# Editing an antibody against a Kiritimatiellales HPt domain

Target, an HPt domain-containing protein: MSDGGNPREWIAEYIPDLEQRMNAFAVEAMEMDEELKEAFCSELALQSGELEAGLRDNDHERIRRAAHSIKGMGGTIGLPEISVLAEEIGSCVKEGREERCAELARAFIQWSRNYTGQGS

Starting antibody Fv: VH: EVQLVESGGGLVQPGGSLRLSCAASGFTVRDSVIHWVRQAPGKGLEWVARIIPAIRYTRYADSVKGRFTISADTSKNTAYLQMNSLRAEDTAVYYCARLSDLKNSGKPPRAYWGQGTLVTVSS VL: DIQMTQSPSSLSASVGDRVTITCRASQDIYSEGTDKLAWYQQKPGKAPKLLIYWASRLGSGVPSRFSGSGSGTDFTLTISSLQPEDFATYYCQQSVRVPLTFGQGTKVEIK

Folding the sequences together gives this model.
Amino acid sequence: MSDGGNPREWIAEYIPDLEQRMNAFAVEAMEMDEELKEAFCSELALQSGELEAGLRDNDHERIRRAAHSIKGMGGTIGLPEISVLAEEIGSCVKEGREERCAELARAFIQWSRNYTGQGS
Amino acid sequence: EVQLVESGGGLVQPGGSLRLSCAASGFTVRDSVIHWVRQAPGKGLEWVARIIPAIRYTRYADSVKGRFTISADTSKNTAYLQMNSLRAEDTAVYYCARLSDLKNSGKPPRAYWGQGTLVTVSS
Amino acid sequence: DIQMTQSPSSLSASVGDRVTITCRASQDIYSEGTDKLAWYQQKPGKAPKLLIYWASRLGSGVPSRFSGSGSGTDFTLTISSLQPEDFATYYCQQSVRVPLTFGQGTKVEIK
């Protein structure tokens, strides 16, 4: 379910306390017009690419920075579940949980491709 | 405690420039949506601009597009409104605001507004 | 752009009166399960204060004498028993689409 569909459902499979953790992120109630969607998709593609490169190169700092950026954008566009996922990726890097980090990052990258239309 | 404090208002001649600041505390500007809203003397509220720093997204009202620039310095937790080519009709109290529709914690949301800073554009 | 039109522009009322203010949007402002309509109260020299969000829900610390209703394009703010501190200007505002737009305001004065 990381194919660009409902991100809350598949993120919940990885993060059972997702609902409680989403409470930490602000949500702006706004319609996603074309210009906002383009800005979000552009940033999403950028940070997804940074995650992918970080995984490929085993570059923990690059993964951490990408996760930090994704964490900042999710809640502000009404997808706080993405912020929770990014927070967990950052925690995994800090704690040395490399398999968990790769699992979460790859799921995000797959979802991002479908959301931006690059994997459809 | 969430606070927004505007500064930088004053008297300026037509064609001049001013830079308004919006210093935030109690929340992180990088993770927020920040607006500027203005109110001309004796008139209603007019939305001016929005910034979403996390996705480098800005939007402007048509009346200020090309003349005003909203920006954020996340290291100082501050948003800015650079106002160029000022006109008499830009005279207003300028508010910065976090107009959030929060869903979390079961707590009703609050909109957070600064106290406003007056900009007067006059010969 | 979505135009927000309030009625009346002003009214005079006595303490204890029931006051009703209406707001009409030029387009449907329902999105993702809620009407994206807010009501603000503003007193002279002060920043606006959120009263109602999503058309009908009370903001933080707002007395229960305030209520909001309506859907789609037609919305109402009601003050069930006007108090001395309620003399102010009231604005509706849509947040579904940029530019964010406000009604022209309704001034509530003491009779």
């Amino acid at each position: 379910m990381s194919d660009g569909g409902n991100p809350r459902e598949w993120i919940a499979e990885y993060i059972p306390d997702l609902e409680q953790r989403m409470n930490a992120f602000a949500v702006e109630a706004m319609e996603m017009d074309e210009e906002l969607k383009e800005a979000f998709c552009s940033e999403l593609a950028l940070q997804s690419g940074e995650l992918e490169a970080g995984l490929r190169d085993n570059d923990h700092e690059r993964i951490r920075r990408a996760a930090h950026s994704i964490k900042g954008m999710g809640g502000t566009i009404g997808l706080p579940e993405i912020s929770v996922l990014a927070e967990e990726i950052g925690s995994c890097v800090k704690e040395g949980r490399e398999e968990r980090c790769a699992e979460l990052a790859r799921a995000f990258i797959q979802w991002s491709r479908n959301y931006t239309g690059q994997g459809s | 405690e969430v606070q927004l404090v505007e500064s930088g208002g004053g008297l300026v001649q037509p064609g001049g420039s001013l830079r308004l600041s919006c210093a935030a505390s109690g929340f992180t500007v990088r993770d927020s949506v920040i607006h500027w809203v203005r109110q001309a003397p004796g008139k209603g509220l007019e939305w001016v601009a929005r910034i979403i720093p996390a996705i480098r997204y800005t939007r402007y009202a048509d009346s200020v597009k090309g003349r005003f620039t909203i920006s954020a310095d996340t290291s100082k937790n501050t948003a800015y409104l650079q106002m160029n080519s000022l006109r008499a009709e830009d005279t207003a109290v300028y508010y910065c605001a976090r107009l959030s529709d929060l869903k979390n914690s079961g707590k009703p949301p609050r909109a957070y507004w600064g106290q406003g800073t007056l900009v007067t554009v006059s010969s | 752009d979505i135009q927000m039109t309030q009625s009346p522009s002003s009214l005079s009322a006595s303490v204890g009166d029931r006051v009703t203010i209406t707001c009409r949007a030029s387009q449907d402002i329902y999105s993702e399960g809620t009407d994206k309509l807010a009501w603000y109260q503003q007193k002279p020299g002060k920043a606006p204060k959120l009263l109602i969000y999503w058309a009908s829900r009370l903001g933080s610390g707002v007395p229960s004498r305030f209520s909001g209703s309506g859907s789609g394009t037609d919305f109402t703010l009601t003050i069930s028993s006007l108090q001395p501190e309620d003399f102010a200007t009231y604005y509706c505002q849509q947040s579904v689409r940029v530019p964010l737009t406000f009604g022209q305001g309704t001034k509530v004065e003491i009779k």

The target site comprised helical patches around E35–E43 and H68–T76, plus a loop spanning A26–D33. Numbering is sequential along each chain. All structures and binding effects here, however plausible, were computed rather than measured. Each variant was compared with the baseline, the best design so far.

## Heavy I55→G + R56→S + D101→E

In CDR-H2, I55 lay against target A39, F40, E43 and M73, and R56 formed a salt bridge with E43. CDR-H3's D101 shared a backbone hydrogen bond with target V27. The variant was classified as strongly reducing predicted affinity. No reliable pose emerged, plausibly because hydrophobic packing and a charge pair vanished together.

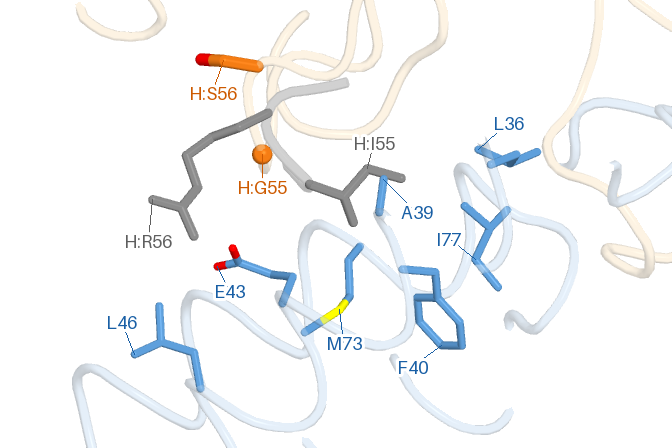
Heavy I55→G + R56→S overlaid on the earlier pose near target F40, E43 and M73, with old side chains gray, new ones orange and target residues blue. Only one of the repeated predictions is pictured each time, with dashes for its possible hydrogen bonds; the text follows the consensus of the predictions, so the two can differ.

## Heavy R59→K + S100→A

R59 formed a salt bridge with target E35, while S100 grazed V27 and E28. These edits improved predicted affinity and entered the baseline. K59 kept the bridge, A100 made no lasting contact, and heavy Y57 gained packing against E35. The slimmer lysine may have made room, though neither edit was tested alone.

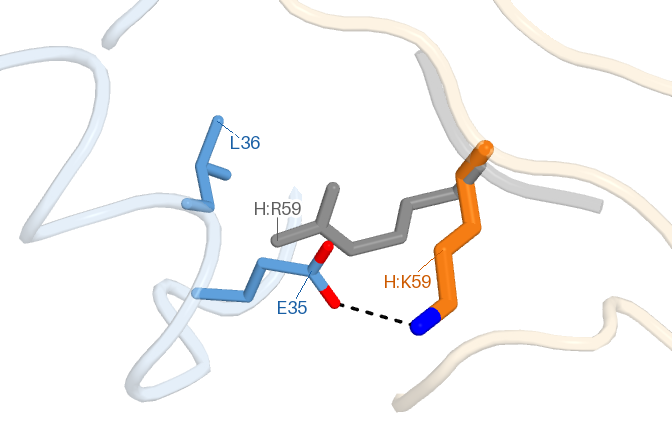
Heavy R59→K beside target E35 and L36.

## Heavy D31→P + Y57→R

CDR-H1's D31 rested on target G72, and Y57 covered E35, L36 and A39. In this model, the antibody appeared much worse at binding. Its placement was uncertain; proline may have strained the loop, or arginine replaced the aromatic surface poorly.

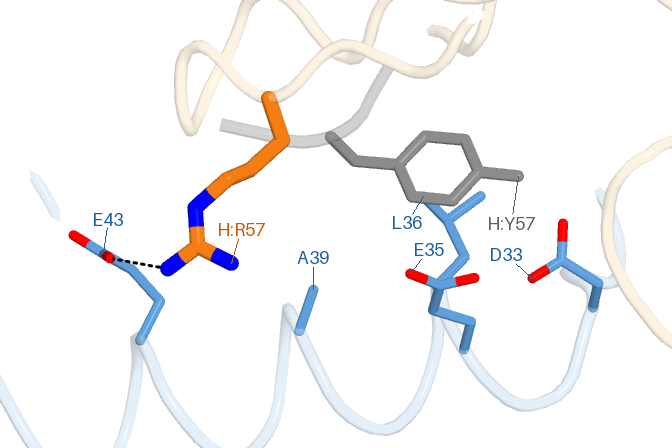
Heavy Y57→R near target E35, L36 and A39.

## Heavy D31→N + light K36→L

Heavy D31 contacted target G72; light K36 had no stable contact. The pair was predicted to be roughly affinity-neutral and was not kept. N31 brushed target G72 and T76, and light L36 brushed A29. Heavy L102 gained packing on target E28, perhaps offsetting heavy R30's lost hydrogen bond to the H68 backbone.

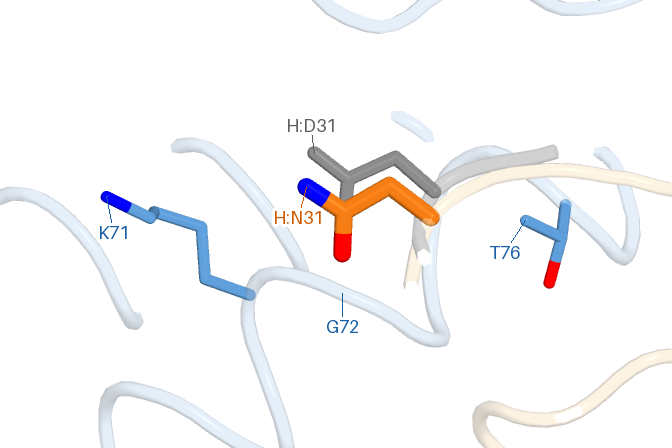
Heavy D31→N near target G72 and T76.

## Heavy A54→S + light E32→N

A54 sat against target G72 and M73, while light E32 made no regular contact. Predicted affinity stayed about level, so the baseline stood. S54 retained M73, N32 remained unengaged, and heavy S105 gained a hydrogen bond with target N23. Serine was probably small enough to fit.

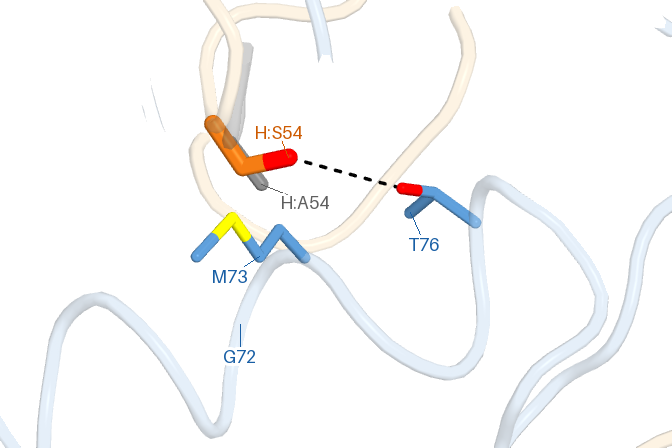
Heavy A54→S beside target G72 and M73.

## Heavy I55→F + D101→L

I55 nestled among target A39, F40, E43 and M73; D101 now leaned on V27. The model made this variant a far poorer binder. The pose shifted, with F55 reaching target T76 and I77 but leaving E43, and L101 meeting M30. Heavy R50 traded target M30 for D33 and L36. The bulky ring may have displaced the antibody, a cost that new contacts did not repay.

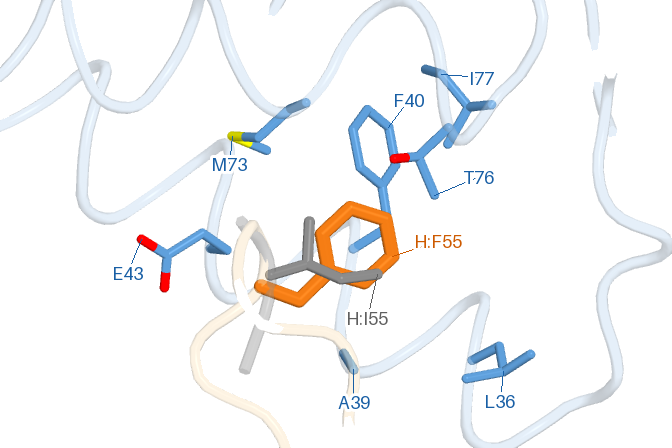
Heavy I55→F among target F40, M73, T76 and I77.

## Heavy R30→K + I55→H

R30 packed against and hydrogen-bonded to target H68, and I55 occupied the F40/M73 patch. The prediction classed these edits as affinity-reducing. In a different pose, K30 lost H68, while H55 kept F40 and M73 and hydrogen-bonded to the G72 backbone. Lysine's shorter reach or histidine's polarity could have been responsible.

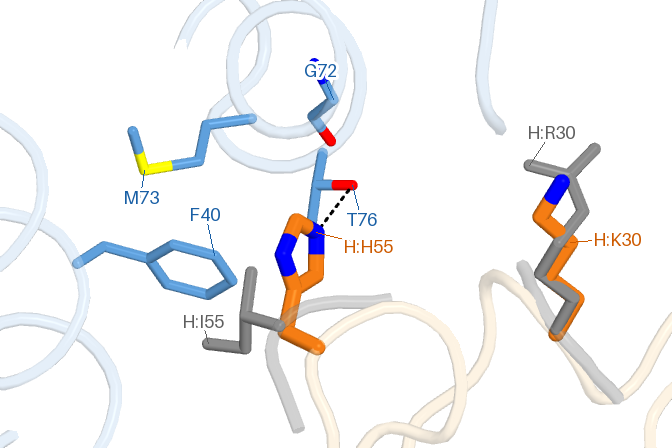
Heavy R30→K + I55→H near target F40, G72 and M73, with the old binder overlaid on the new pose.

## Heavy V33→I + L102→P

V33 touched target T76, and L102 shared a backbone hydrogen bond with V27. The edits weakened predicted affinity. I33 added contact with target E28, but P102 only skimmed V27. Proline lacks a backbone NH and restricts loop shape, which may explain the loss.

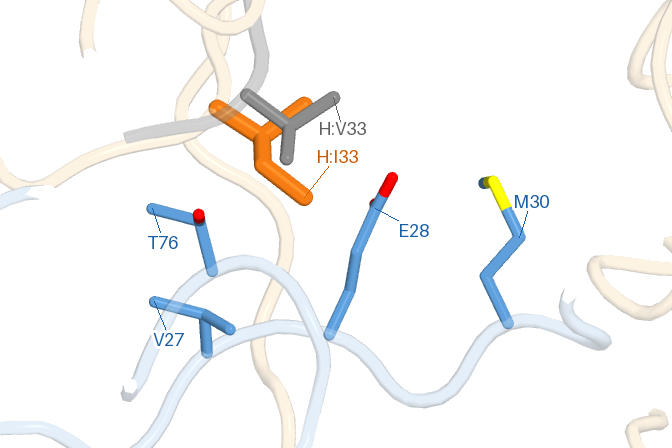
Heavy V33→I beside target E28 and T76.

## Heavy R56→V + D101→I + light S31→A

R56 paired with target E43, D101 contacted V27, and light S31 grazed E31. Modelled binding became much worse. V56 and light A31 made no lasting contact, while I101 moved to target A29 and E31. Losing the salt bridge probably contributed.

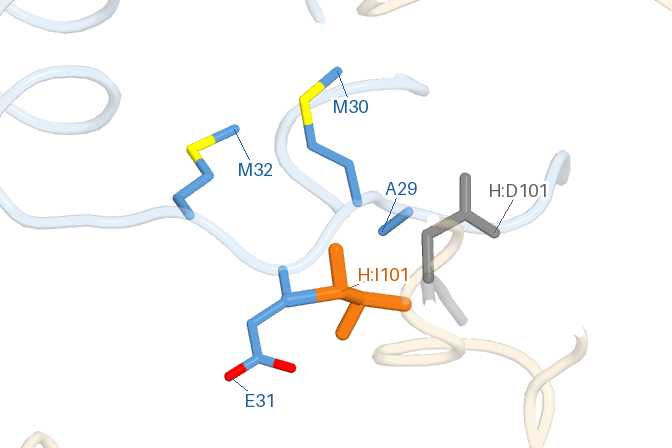
Heavy D101→I near target A29 and E31, with the old binder overlaid on the new pose.

## Heavy Y57→K + N104→R + light V96→P

Y57 covered target E35, L36 and A39, N104 brushed N23, and CDR-L3's V96 rested on E31. This combination was predicted to be strongly affinity-reducing. No dependable pose resulted. Removing tyrosine's broad ring was one possible cause among the three edits.

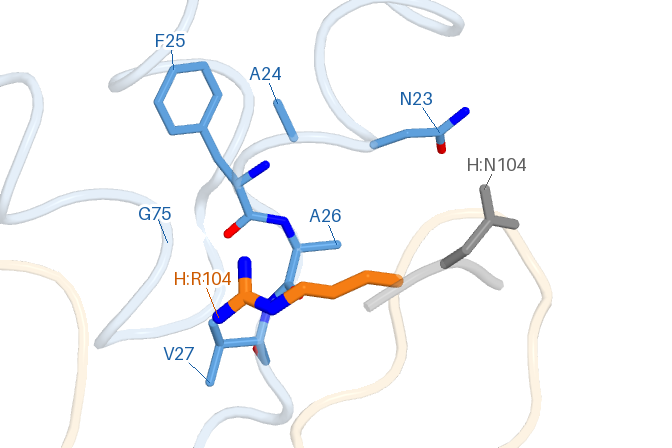
Heavy N104→R overlaid on the earlier pose near target N23 and A26.

## Heavy S32→K + R56→Q + light E32→R

Heavy S32 skimmed target T76, R56 bridged to E43, and light E32 was unengaged. Predicted affinity fell. Heavy K32, Q56 and light R32 only grazed target T76, E43 and A29, respectively. Neutral glutamine could not preserve the charge pair, a likely cost.

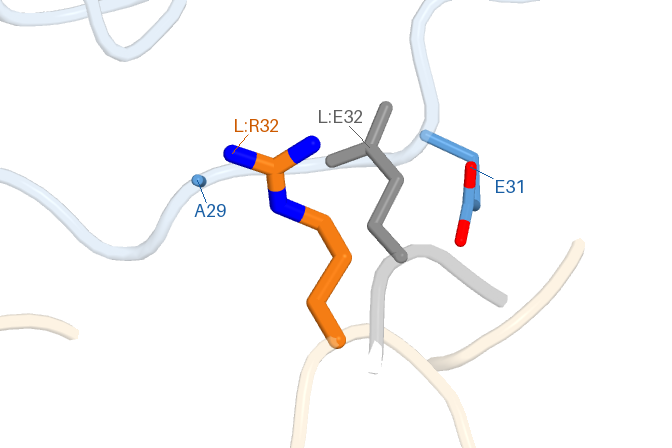
Light E32→R near target A29 and E31.

## Heavy I52→R + light S31→T

I52 pressed against target T76, and light S31 lightly touched E31. In the model, the variant bound far less well. It had no trustworthy pose, perhaps because a long, charged arginine suited this compact packing position poorly.

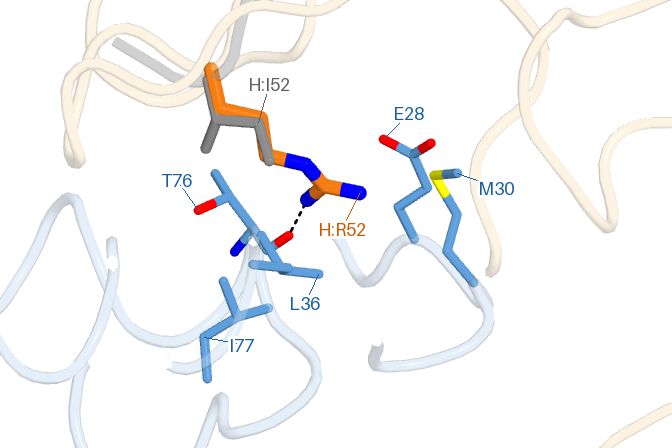
Heavy I52→R near target M30, T76 and I77.

## Heavy I55→A + Y57→H + K103→W

I55 and Y57 together covered target residues including L36, A39, F40 and M73; K103 had no settled contact. The computed verdict was a large affinity loss. The pose was unresolved. Shrinking both CDR-H2 side chains probably removed useful packing, though tryptophan may also have interfered.

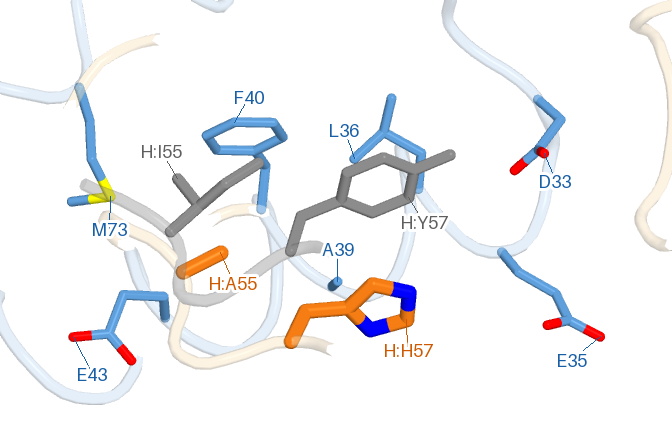
Heavy I55→A + Y57→H near target L36, A39, F40 and M73.

## Heavy L102→K + K103→R + light S31→R

L102 hydrogen-bonded to the target V27 backbone, K103 was unengaged, and light S31 brushed E31. These edits raised predicted affinity and joined the baseline. K102 packed against target A26, R103 against V27, and light R31 formed a salt bridge with E31. Long, positive side chains plausibly suited this acidic loop, though their individual contributions were unknown.

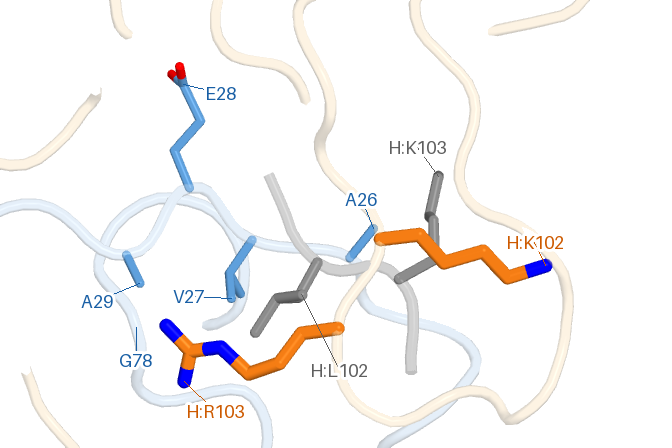
Heavy L102→K + K103→R beside target A26, V27 and E28.

## Heavy D31→K + K102→V + R103→L

D31 contacted target G72, K102 lay on A26, and R103 on V27. The model indicated much poorer binding, with no credible pose. Shorter, uncharged CDR-H3 side chains may have served the loop badly, or the charge reversal at heavy 31 proved disruptive.

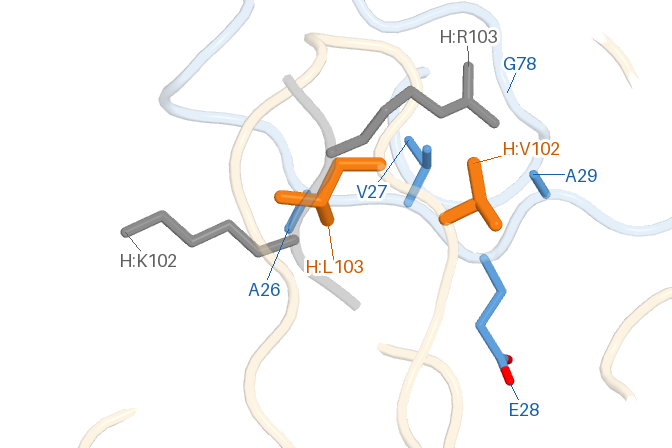
Heavy K102→V + R103→L overlaid on the earlier pose near target A26, V27 and E28.

## Heavy D31→K + R103→L

D31 and R103 touched target G72 and V27, respectively; K102 was retained this time. The pair was classed as sharply reducing predicted affinity, again without a reliable pose. K102→V was therefore unnecessary for such a loss, but the other two edits remained unseparated.

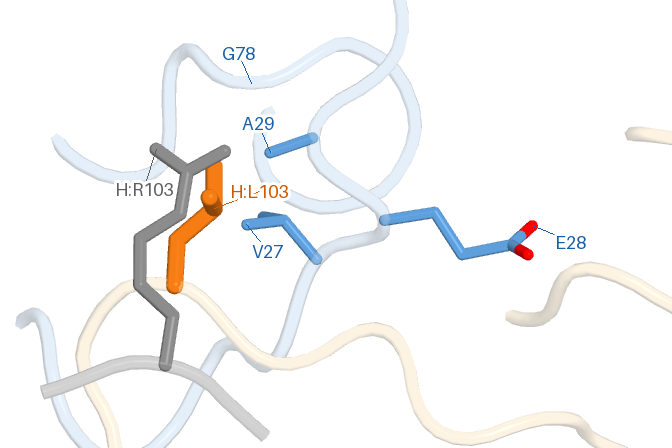
Heavy R103→L overlaid on the earlier pose near target V27 and E28.

## The resulting design

The best design carried heavy R59→K + S100→A + L102→K + K103→R + light S31→R. It was predicted to bind far better than the start, with a confidently modelled interface.

Final sequence: VH: EVQLVESGGGLVQPGGSLRLSCAASGFTVRDSVIHWVRQAPGKGLEWVARIIPAIRYTKYADSVKGRFTISADTSKNTAYLQMNSLRAEDTAVYYCARLADKRNSGKPPRAYWGQGTLVTVSS VL: DIQMTQSPSSLSASVGDRVTITCRASQDIYREGTDKLAWYQQKPGKAPKLLIYWASRLGSGVPSRFSGSGSGTDFTLTISSLQPEDFATYYCQQSVRVPLTFGQGTKVEIK

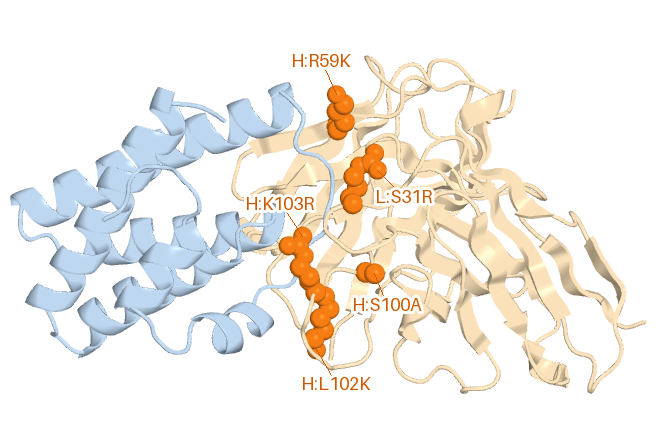
The final complex, with the target pale blue, the antibody pale orange and side chains differing from the start as orange spheres.

## What the target wants

On the helices, the predictions favored CDR-H2 packing: isoleucine at heavy 55 against target F40 and M73, tyrosine at 57 over L36 and A39, isoleucine at 52 against T76, and a small residue at 54. They favored positive partners for target glutamates, with heavy R56 at E43, heavy K59 at E35, and light R31 and R97 at E31. Along the target loop, they favored heavy K102 and R103 against A26 and V27, with heavy D101 providing a backbone hydrogen bond.

The predictions argued against resizing heavy I55, neutralizing R56, making I52 or Y57 basic, or introducing prolines at the interface. Because edits always came in groups, these preferences remain inferences.